The target is the bacterial UPF0102 protein HNR45_000256: MSRHNDLGAEGEALAASYLETQGYCIQARNFRSGKGEIDIIASDGDTIVFVEVKTRSTARFGLPREAVTPFKQNMLRKTAMAYLVQLSKEIPCRFDVVEIQIHANGTYQLNQLKNAF

The starting antibody Fv, numbered sequentially along each chain, is: VH: QVQLVQSGAEVKKPGSSVKVSCKASGYGFDFSTFSWVRQAPGQGLEYLGYIVVIIGKTNYNEKFKGRVTITADKSTSTAYMELSSLRSEDTAVYYCARFLSSVLPGKPENVWGQGTMVTVSS VL: DVVMTQSPLSLPVTLGQPASISCRSSQSLQDDDGDNYLNWFQQRPGQSPRRLIYKASNRASGVPDRFSGSGSGTDFTLKISRVEAEDVGVYYCMQLVELPLTFGQGTKLEIK

This is the structural model for those sequences.
């Protein structure tokens, strides 16, 4: 039986729960289309928000904070389009990044970057 | 101002269980991580585990091998620690400590409860 | 487990004089950003611990500026520039790099 000790899975859970406390409605998690995946799809009122979650830990190598690459941005846009086509209507959308640093004692630092790309 | 008020002292027999409560006042219970630490008489501090309230994730010190259970009740803003199969060496003061997780631009905060004496004797 | 070793374990100090407490870890507490994940706590007689220093050198809110922390990697120091009567108690270091979280043995500071 696998355990959910994955740093990425913890970060996505924190991000989803945080967004809910801010009034977002979570529409989907880990949405896949083709080779692309979107971590969280949420609604902020009438806007669909596509969320990339970036998580790091203080108990291991801290990779430098990285921007989402142009290649990744294009993949996310293609995957988002696949989701939007399923809705049968045009809806305003945006792309956000949620950055999370998780500490060994279970505390975290979270930053939501709206309209990141 | 944040305060943590723990339940009162307990006297227990070996083999029984104890459940210590830690009631938090003030804002931010959902963004808290509650750690539990104990101190045997005349001894140092020993980590038991924590709970990340917003997602319910727990971590337990493996020394206790599943004897520790940590929970949180959002409706009463109360964290709990239960220690089962008590032994005389579990006699200690049990502390809860709240760490408030930071959503920018917040600062990290730390507050401790007053402690709960648990005495295990036959 | 990360072992935290404090010295001295007993520290008698004359009122108004400086005090220094050492803490060593069995492995580095420094992350790739250069932050050192070590806290210092004070426990006055009959009281719960309170945090004095976080990330090795940052004073917690409400802590007098006579308290300072320094060090990196595996070696850390807490200093009190001028000991006052209310500083009596036990001081603990704690690492926040690896689970389980671990404390030093404590240093008992007394006025002689």

Every verdict on binding here comes from evaluating predicted structures, so structures and outcomes alike are computed rather than measured.

Problem: Round 1 mutates Y to Q at VH position 50 and L to S at VH position 104. The tyrosine rests on target N105 and G106, while the leucine grazes target Q109, L110 and N111. True or false: this variant is predicted to outperform the starting design.

Solution: False, it is predicted to underperform, and the start remains the incumbent, our best design so far. No reliable pose emerges. Losing the aromatic ring is a plausible cause, although the two mutations are not separated.

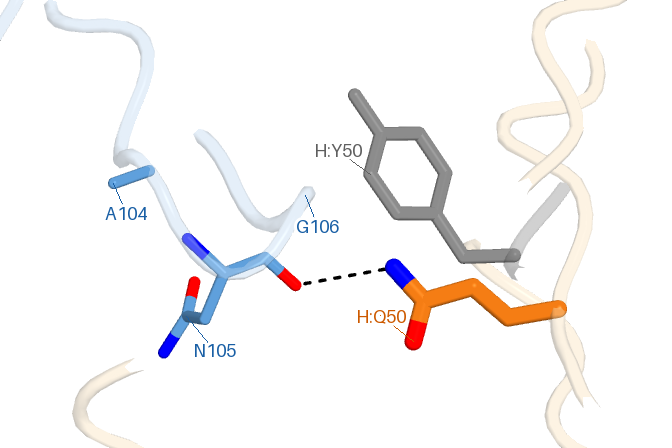
Y to Q at VH position 50, with the old side chain gray, the new one orange and target A104, N105 and G106 blue. These views use one predicted model apiece and draw its polar contacts as dashes; a bond that most other predictions lack is treated as absent in the text.

Problem: Round 2 changes I to N at VH position 55 and S to R at VH position 101. The isoleucine lies against target E10, A13 and L14; the serine touches target Y108 and hydrogen-bonds to its backbone. Would the pair help or hurt the predicted interaction?

Solution: Hurt, and badly, so the incumbent stays. The complex cannot be modelled with confidence. Asparagine may be too polar for that helical patch, or arginine too bulky beside the strand.

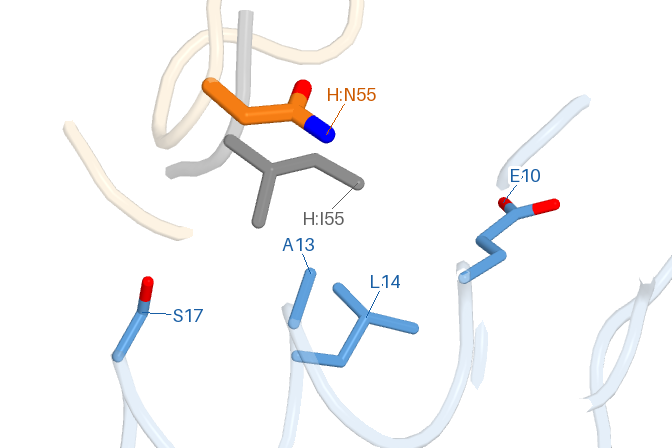
I to N at VH position 55, with the variant laid onto the earlier pose near target E10, A13, L14 and S17.

Problem: Round 3 makes one mutation, Y to L at VH position 50, replacing the ring that covers target N105 and G106. Does this hurt predicted binding?

Solution: Yes, severely, and it is dropped. There is no trustworthy pose to inspect, but hydrophobicity alone seems insufficient. Glycine leaves the target backbone exposed, and a flat ring probably covers it better than a branched side chain.

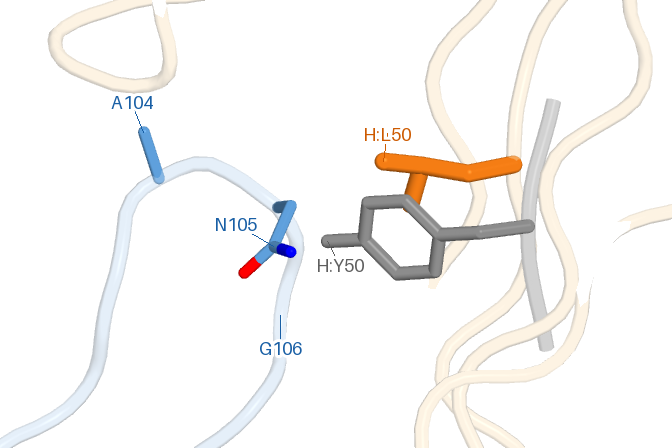
Y to L at VH position 50, beside target A104, N105 and G106.

Problem: Round 4 changes S to P at VH position 101, where serine hydrogen-bonds to the backbone of target Y108. True or false: the proline variant is expected to beat the incumbent.

Solution: False, it is expected to bind far worse, and serine stays. Its placement is uncertain. Proline removes both the hydroxyl and the backbone NH, and its ring may bend CDR-H3 away from the target strand.

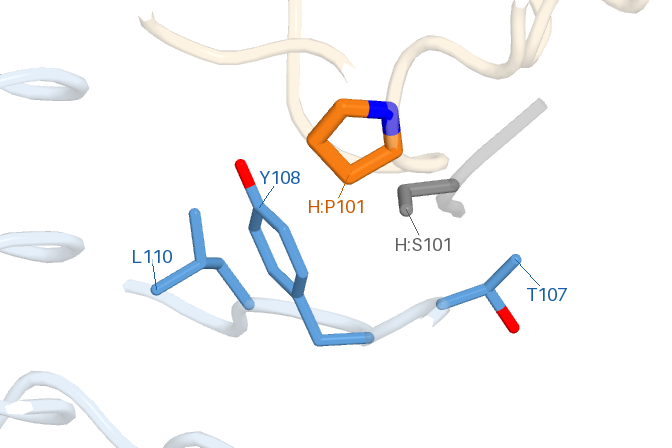
S to P at VH position 101, beside target T107, Y108 and L110.

Problem: Round 5 mutates L to S at VL position 101, which sits against target A104 and N105. Would that help or hurt the modelled interaction?

Solution: Hurt, by a wide margin, so leucine is kept. No convincing pose is found. Small, polar serine presumably cannot supply the packing that leucine gives this target loop.

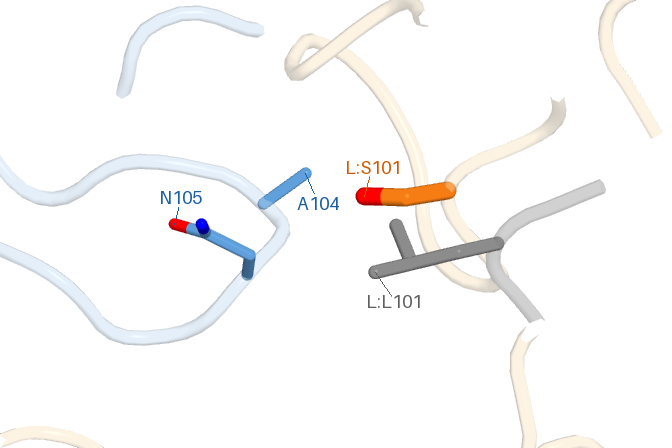
L to S at VL position 101, beside target A104 and N105.

Problem: Round 6 combines L to Y at VL position 96 with L to Q at VL position 101. Both leucines contact target N105, and the second also reaches A104. Does the combination hurt predicted binding?

Solution: Yes, greatly, and neither mutation is retained. The binding mode is unresolved. The result fits a need for nonpolar packing at VL position 101, though crowding by tyrosine could contribute.

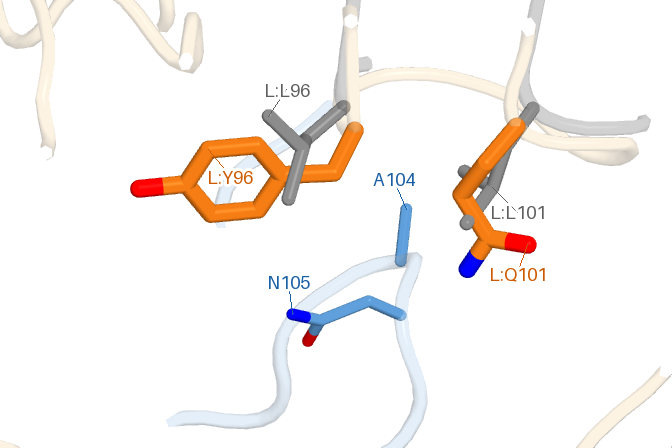
L to Y at VL position 96 and L to Q at VL position 101, beside target A104 and N105.

Problem: Round 7 changes I to L at VH position 54 and S to E at VH position 101. The isoleucine touches target S17 and Y108, and the serine bonds to that tyrosine's backbone. True or false: this variant is predicted to outperform the incumbent.

Solution: True, and it becomes the incumbent. VH L54 lies along target L14, S17 and Y18, while VH E101 gives up the hydrogen bond and leans on target T107. VH T33 and V52 gain contacts with target T107 and Y108, respectively. Leucine's shape may suit the helix better, but neither mutation can be credited alone.

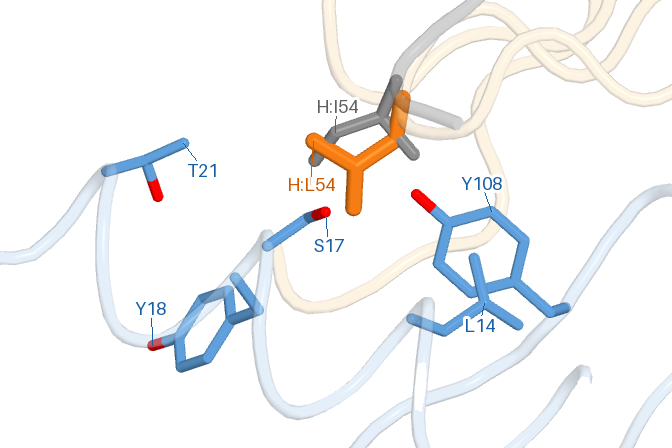
I to L at VH position 54, among target L14, S17, Y18, T21 and Y108.

Problem: Round 8 mutates T to N at VH position 33 and D to Y at VL position 33. The threonine contacts target G106 and T107, bonding to the glycine's backbone; the aspartate forms a salt bridge with target R56. Would these help or hurt the computed interaction?

Solution: Hurt, so the incumbent holds. VH N33 bonds to the backbones of target N105 and G106, and VL Y33 to that of target L63. These hydrogen bonds may fail to repay the lost salt bridge.

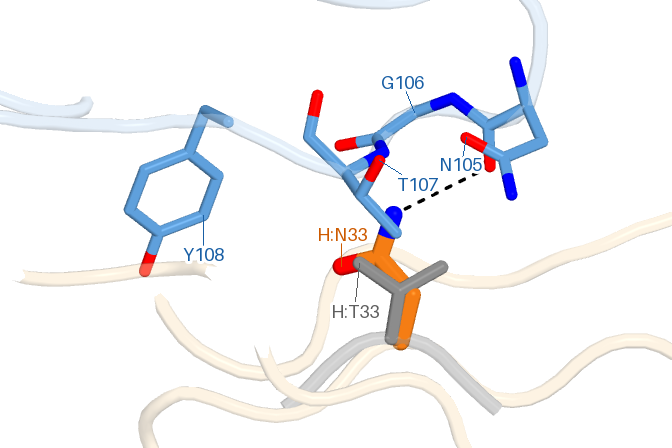
T to N at VH position 33, beside target N105, G106, T107 and Y108.

Problem: Round 9 changes L to Y at both VH position 54 and VL position 96. The first leucine meets target L14, S17 and Y18, the second target N105. Does this hurt predicted binding?

Solution: Yes, heavily, and both leucines stay. VH Y54 keeps only target S17, while VL Y96 touches target H103 and N105. Hydrogen bonds appear elsewhere, but target Y108 loses its packing with VH V52 and its backbone pairing with VH S102. The larger rings probably shift the antibody's seating.

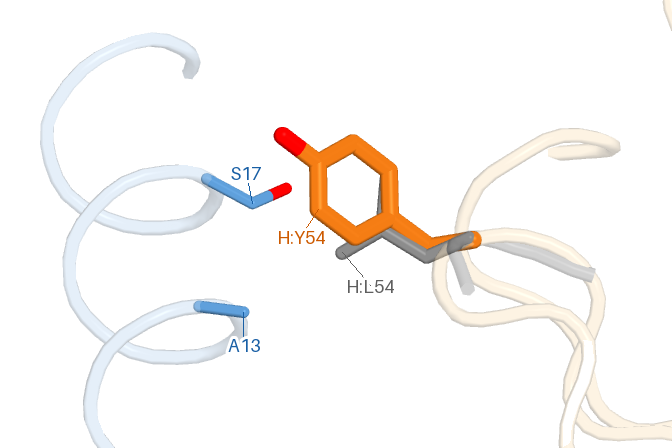
L to Y at VH position 54, with the old binder laid onto the new pose near target A13 and S17.

Problem: Round 10 makes Y to L at VL position 37 and L to Q at VL position 96. The tyrosine contacts target T58 and H103, the leucine target N105. True or false: the variant is expected to bind better than the incumbent.

Solution: False, the predictions roughly tie, and the incumbent remains. VL L37 has no consistent target contact, while VL Q96 still touches target N105 and adds a hydrogen bond to it. A loss and a gain may cancel, or both may matter little.

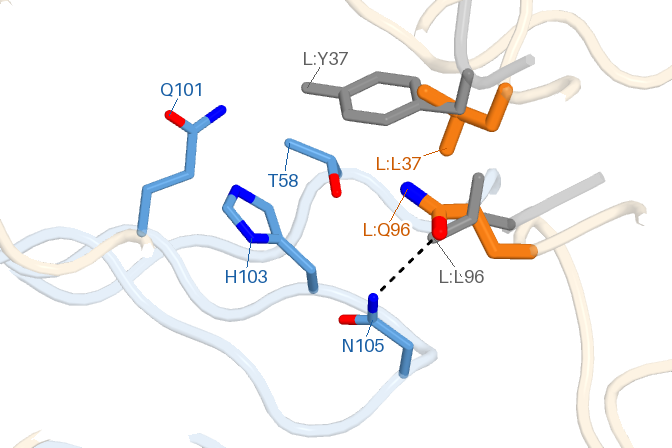
Y to L at VL position 37 and L to Q at VL position 96, near target T58, Q101, H103 and N105.

Problem: Round 11 changes Y to T at VH position 50 and V to L at VH position 52. The tyrosine covers target N105 and G106, the valine target G106 and Y108. Would this help or hurt the predicted interaction?

Solution: Hurt, sharply, and the pair is discarded. No dependable pose results. Another setback without the tyrosine supports the value of its ring, though the larger leucine may also interfere.

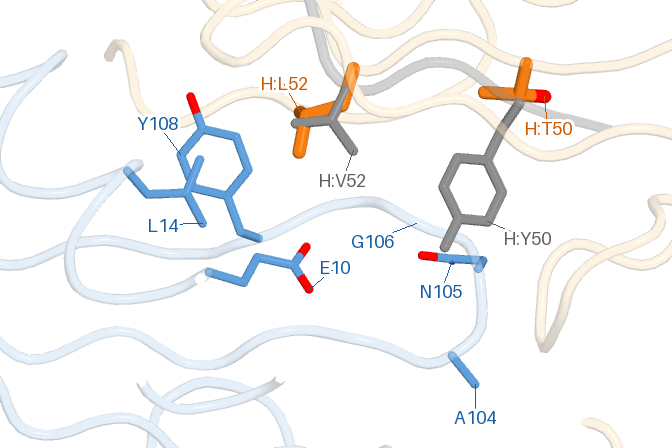
Y to T at VH position 50 and V to L at VH position 52, near target residues including N105, G106 and Y108.

Problem: Round 12 mutates L to V at VH position 54 and V to A at VH position 103. The leucine touches target L14, S17 and Y18, the valine target Y18 and L110. Does shortening both hurt modelled binding?

Solution: Yes, a great deal, so the incumbent stands. The antibody cannot be placed reliably. Trimming two neighbours of target Y18 plausibly leaves that surface poorly covered.

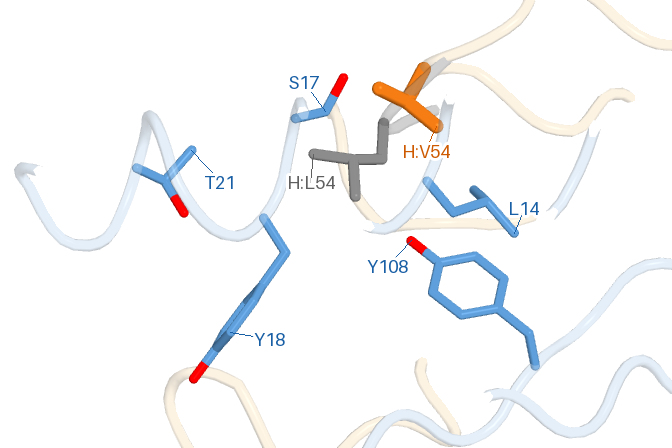
L to V at VH position 54, among target L14, S17, Y18, T21 and Y108.

Problem: Round 13 changes V to F at VL position 97, which only brushes target A59 and A104. True or false: this variant is predicted to outperform the incumbent.

Solution: True, and phenylalanine is carried forward. In this model it merely grazes target A104, so the contacts do not explain the gain.

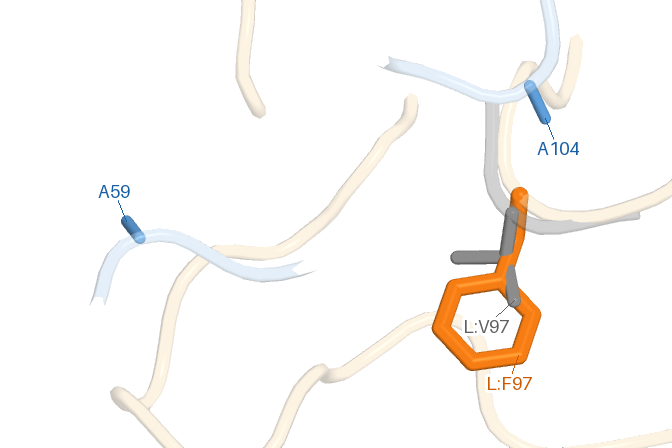
V to F at VL position 97, near target A59 and A104.

Problem: Round 14 makes E to S at VH position 101 and S to G at VH position 102. In the incumbent, the glutamate hydrogen-bonds to target H103 and T107, while the serine touches target Y108 and pairs with it backbone to backbone. Would these help or hurt the computed interaction?

Solution: Help, giving a new incumbent. VH S101 again contacts target Y108 and bonds to its backbone, and VH G102 preserves the pairing, although VH T33 loses target T107. The restored bond or glycine's flexibility may seat the loop better.

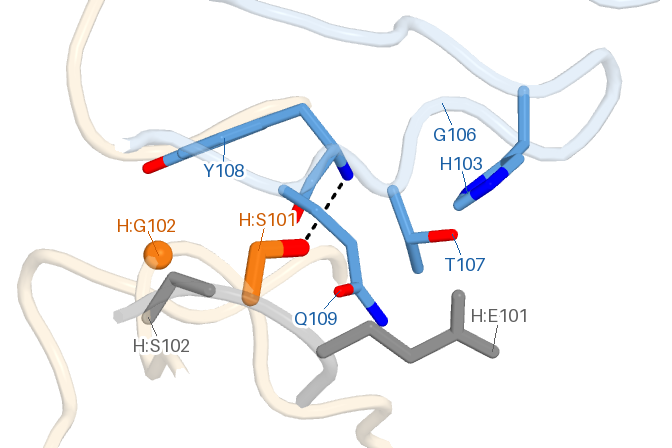
E to S at VH position 101 and S to G at VH position 102, beside target H103 and G106 through Q109.

Problem: Round 15 changes G to Q at VH position 102 and P to G at VH position 105. The glycine pairs with the backbone of target Y108; the proline makes no lasting target contact. Does this hurt predicted binding?

Solution: No, it helps, and both mutations are kept. VH Q102 pairs with the backbones of target Y108 and L110 and rests against Q109. VH L104 gains a backbone bond to target L110, and VH Y50 bonds to the backbone of target A104, while VH V52 loses target Y108. Removing proline may let the loop follow the strand further, but its share cannot be separated from glutamine's.

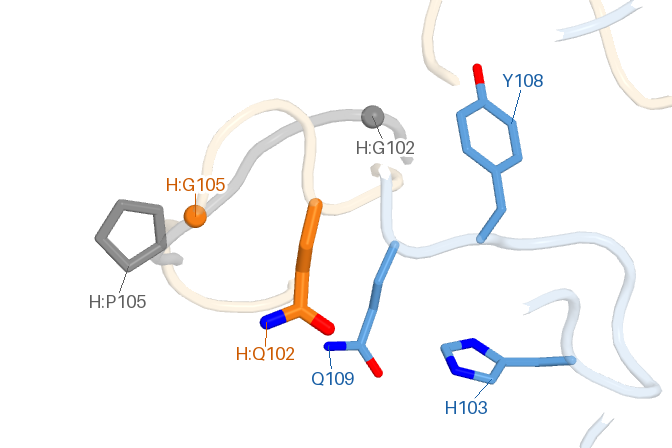
G to Q at VH position 102 and P to G at VH position 105, near target H103, Y108 and Q109.

The round 15 variant is the best overall, predicted to bind far better than the start and with a confidently modelled interface. It differs from the start by VH L54, Q102 and G105 and by VL F97, which now rests on target T58: VH: QVQLVQSGAEVKKPGSSVKVSCKASGYGFDFSTFSWVRQAPGQGLEYLGYIVVLIGKTNYNEKFKGRVTITADKSTSTAYMELSSLRSEDTAVYYCARFLSQVLGGKPENVWGQGTMVTVSS VL: DVVMTQSPLSLPVTLGQPASISCRSSQSLQDDDGDNYLNWFQQRPGQSPRRLIYKASNRASGVPDRFSGSGSGTDFTLKISRVEAEDVGVYYCMQLFELPLTFGQGTKLEIK

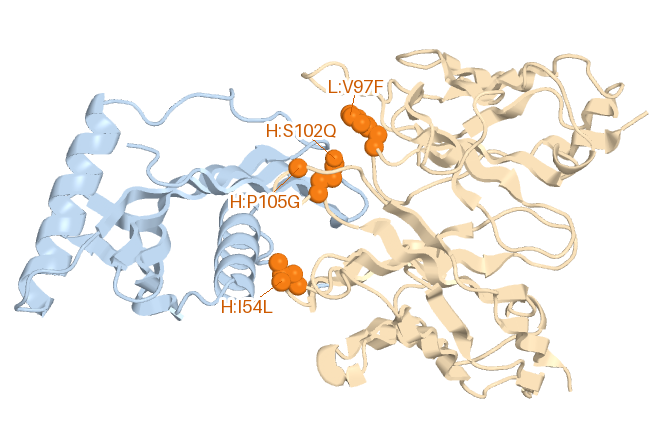
The final complex, with the target pale blue, the binder pale orange and side chains that differ from the start as orange spheres.

What, then, does this target want? Around its loop at A104 to G106, the predictions favor an aromatic ring at VH position 50 and a nonpolar leucine at VL position 101. Against its helix, they favor medium-sized aliphatic side chains, VH L54, I55 and V103, though that evidence comes from paired mutations. Along its strand at Y108 to L110, they favor backbone pairing with CDR-H3, best seen with VH S101, Q102 and G105 together.

At the edges, the best model keeps salt bridges from VH K57 to target E10 and from VL D33 to target R56, and phenylalanine is preferred to valine at VL position 97. The predictions argue against removing the VH Y50 ring, putting proline at VH position 101 or making VL position 101 polar. More tentatively, they also disfavor undersized or bulky residues against the helix, and trading a salt bridge for extra hydrogen bonds.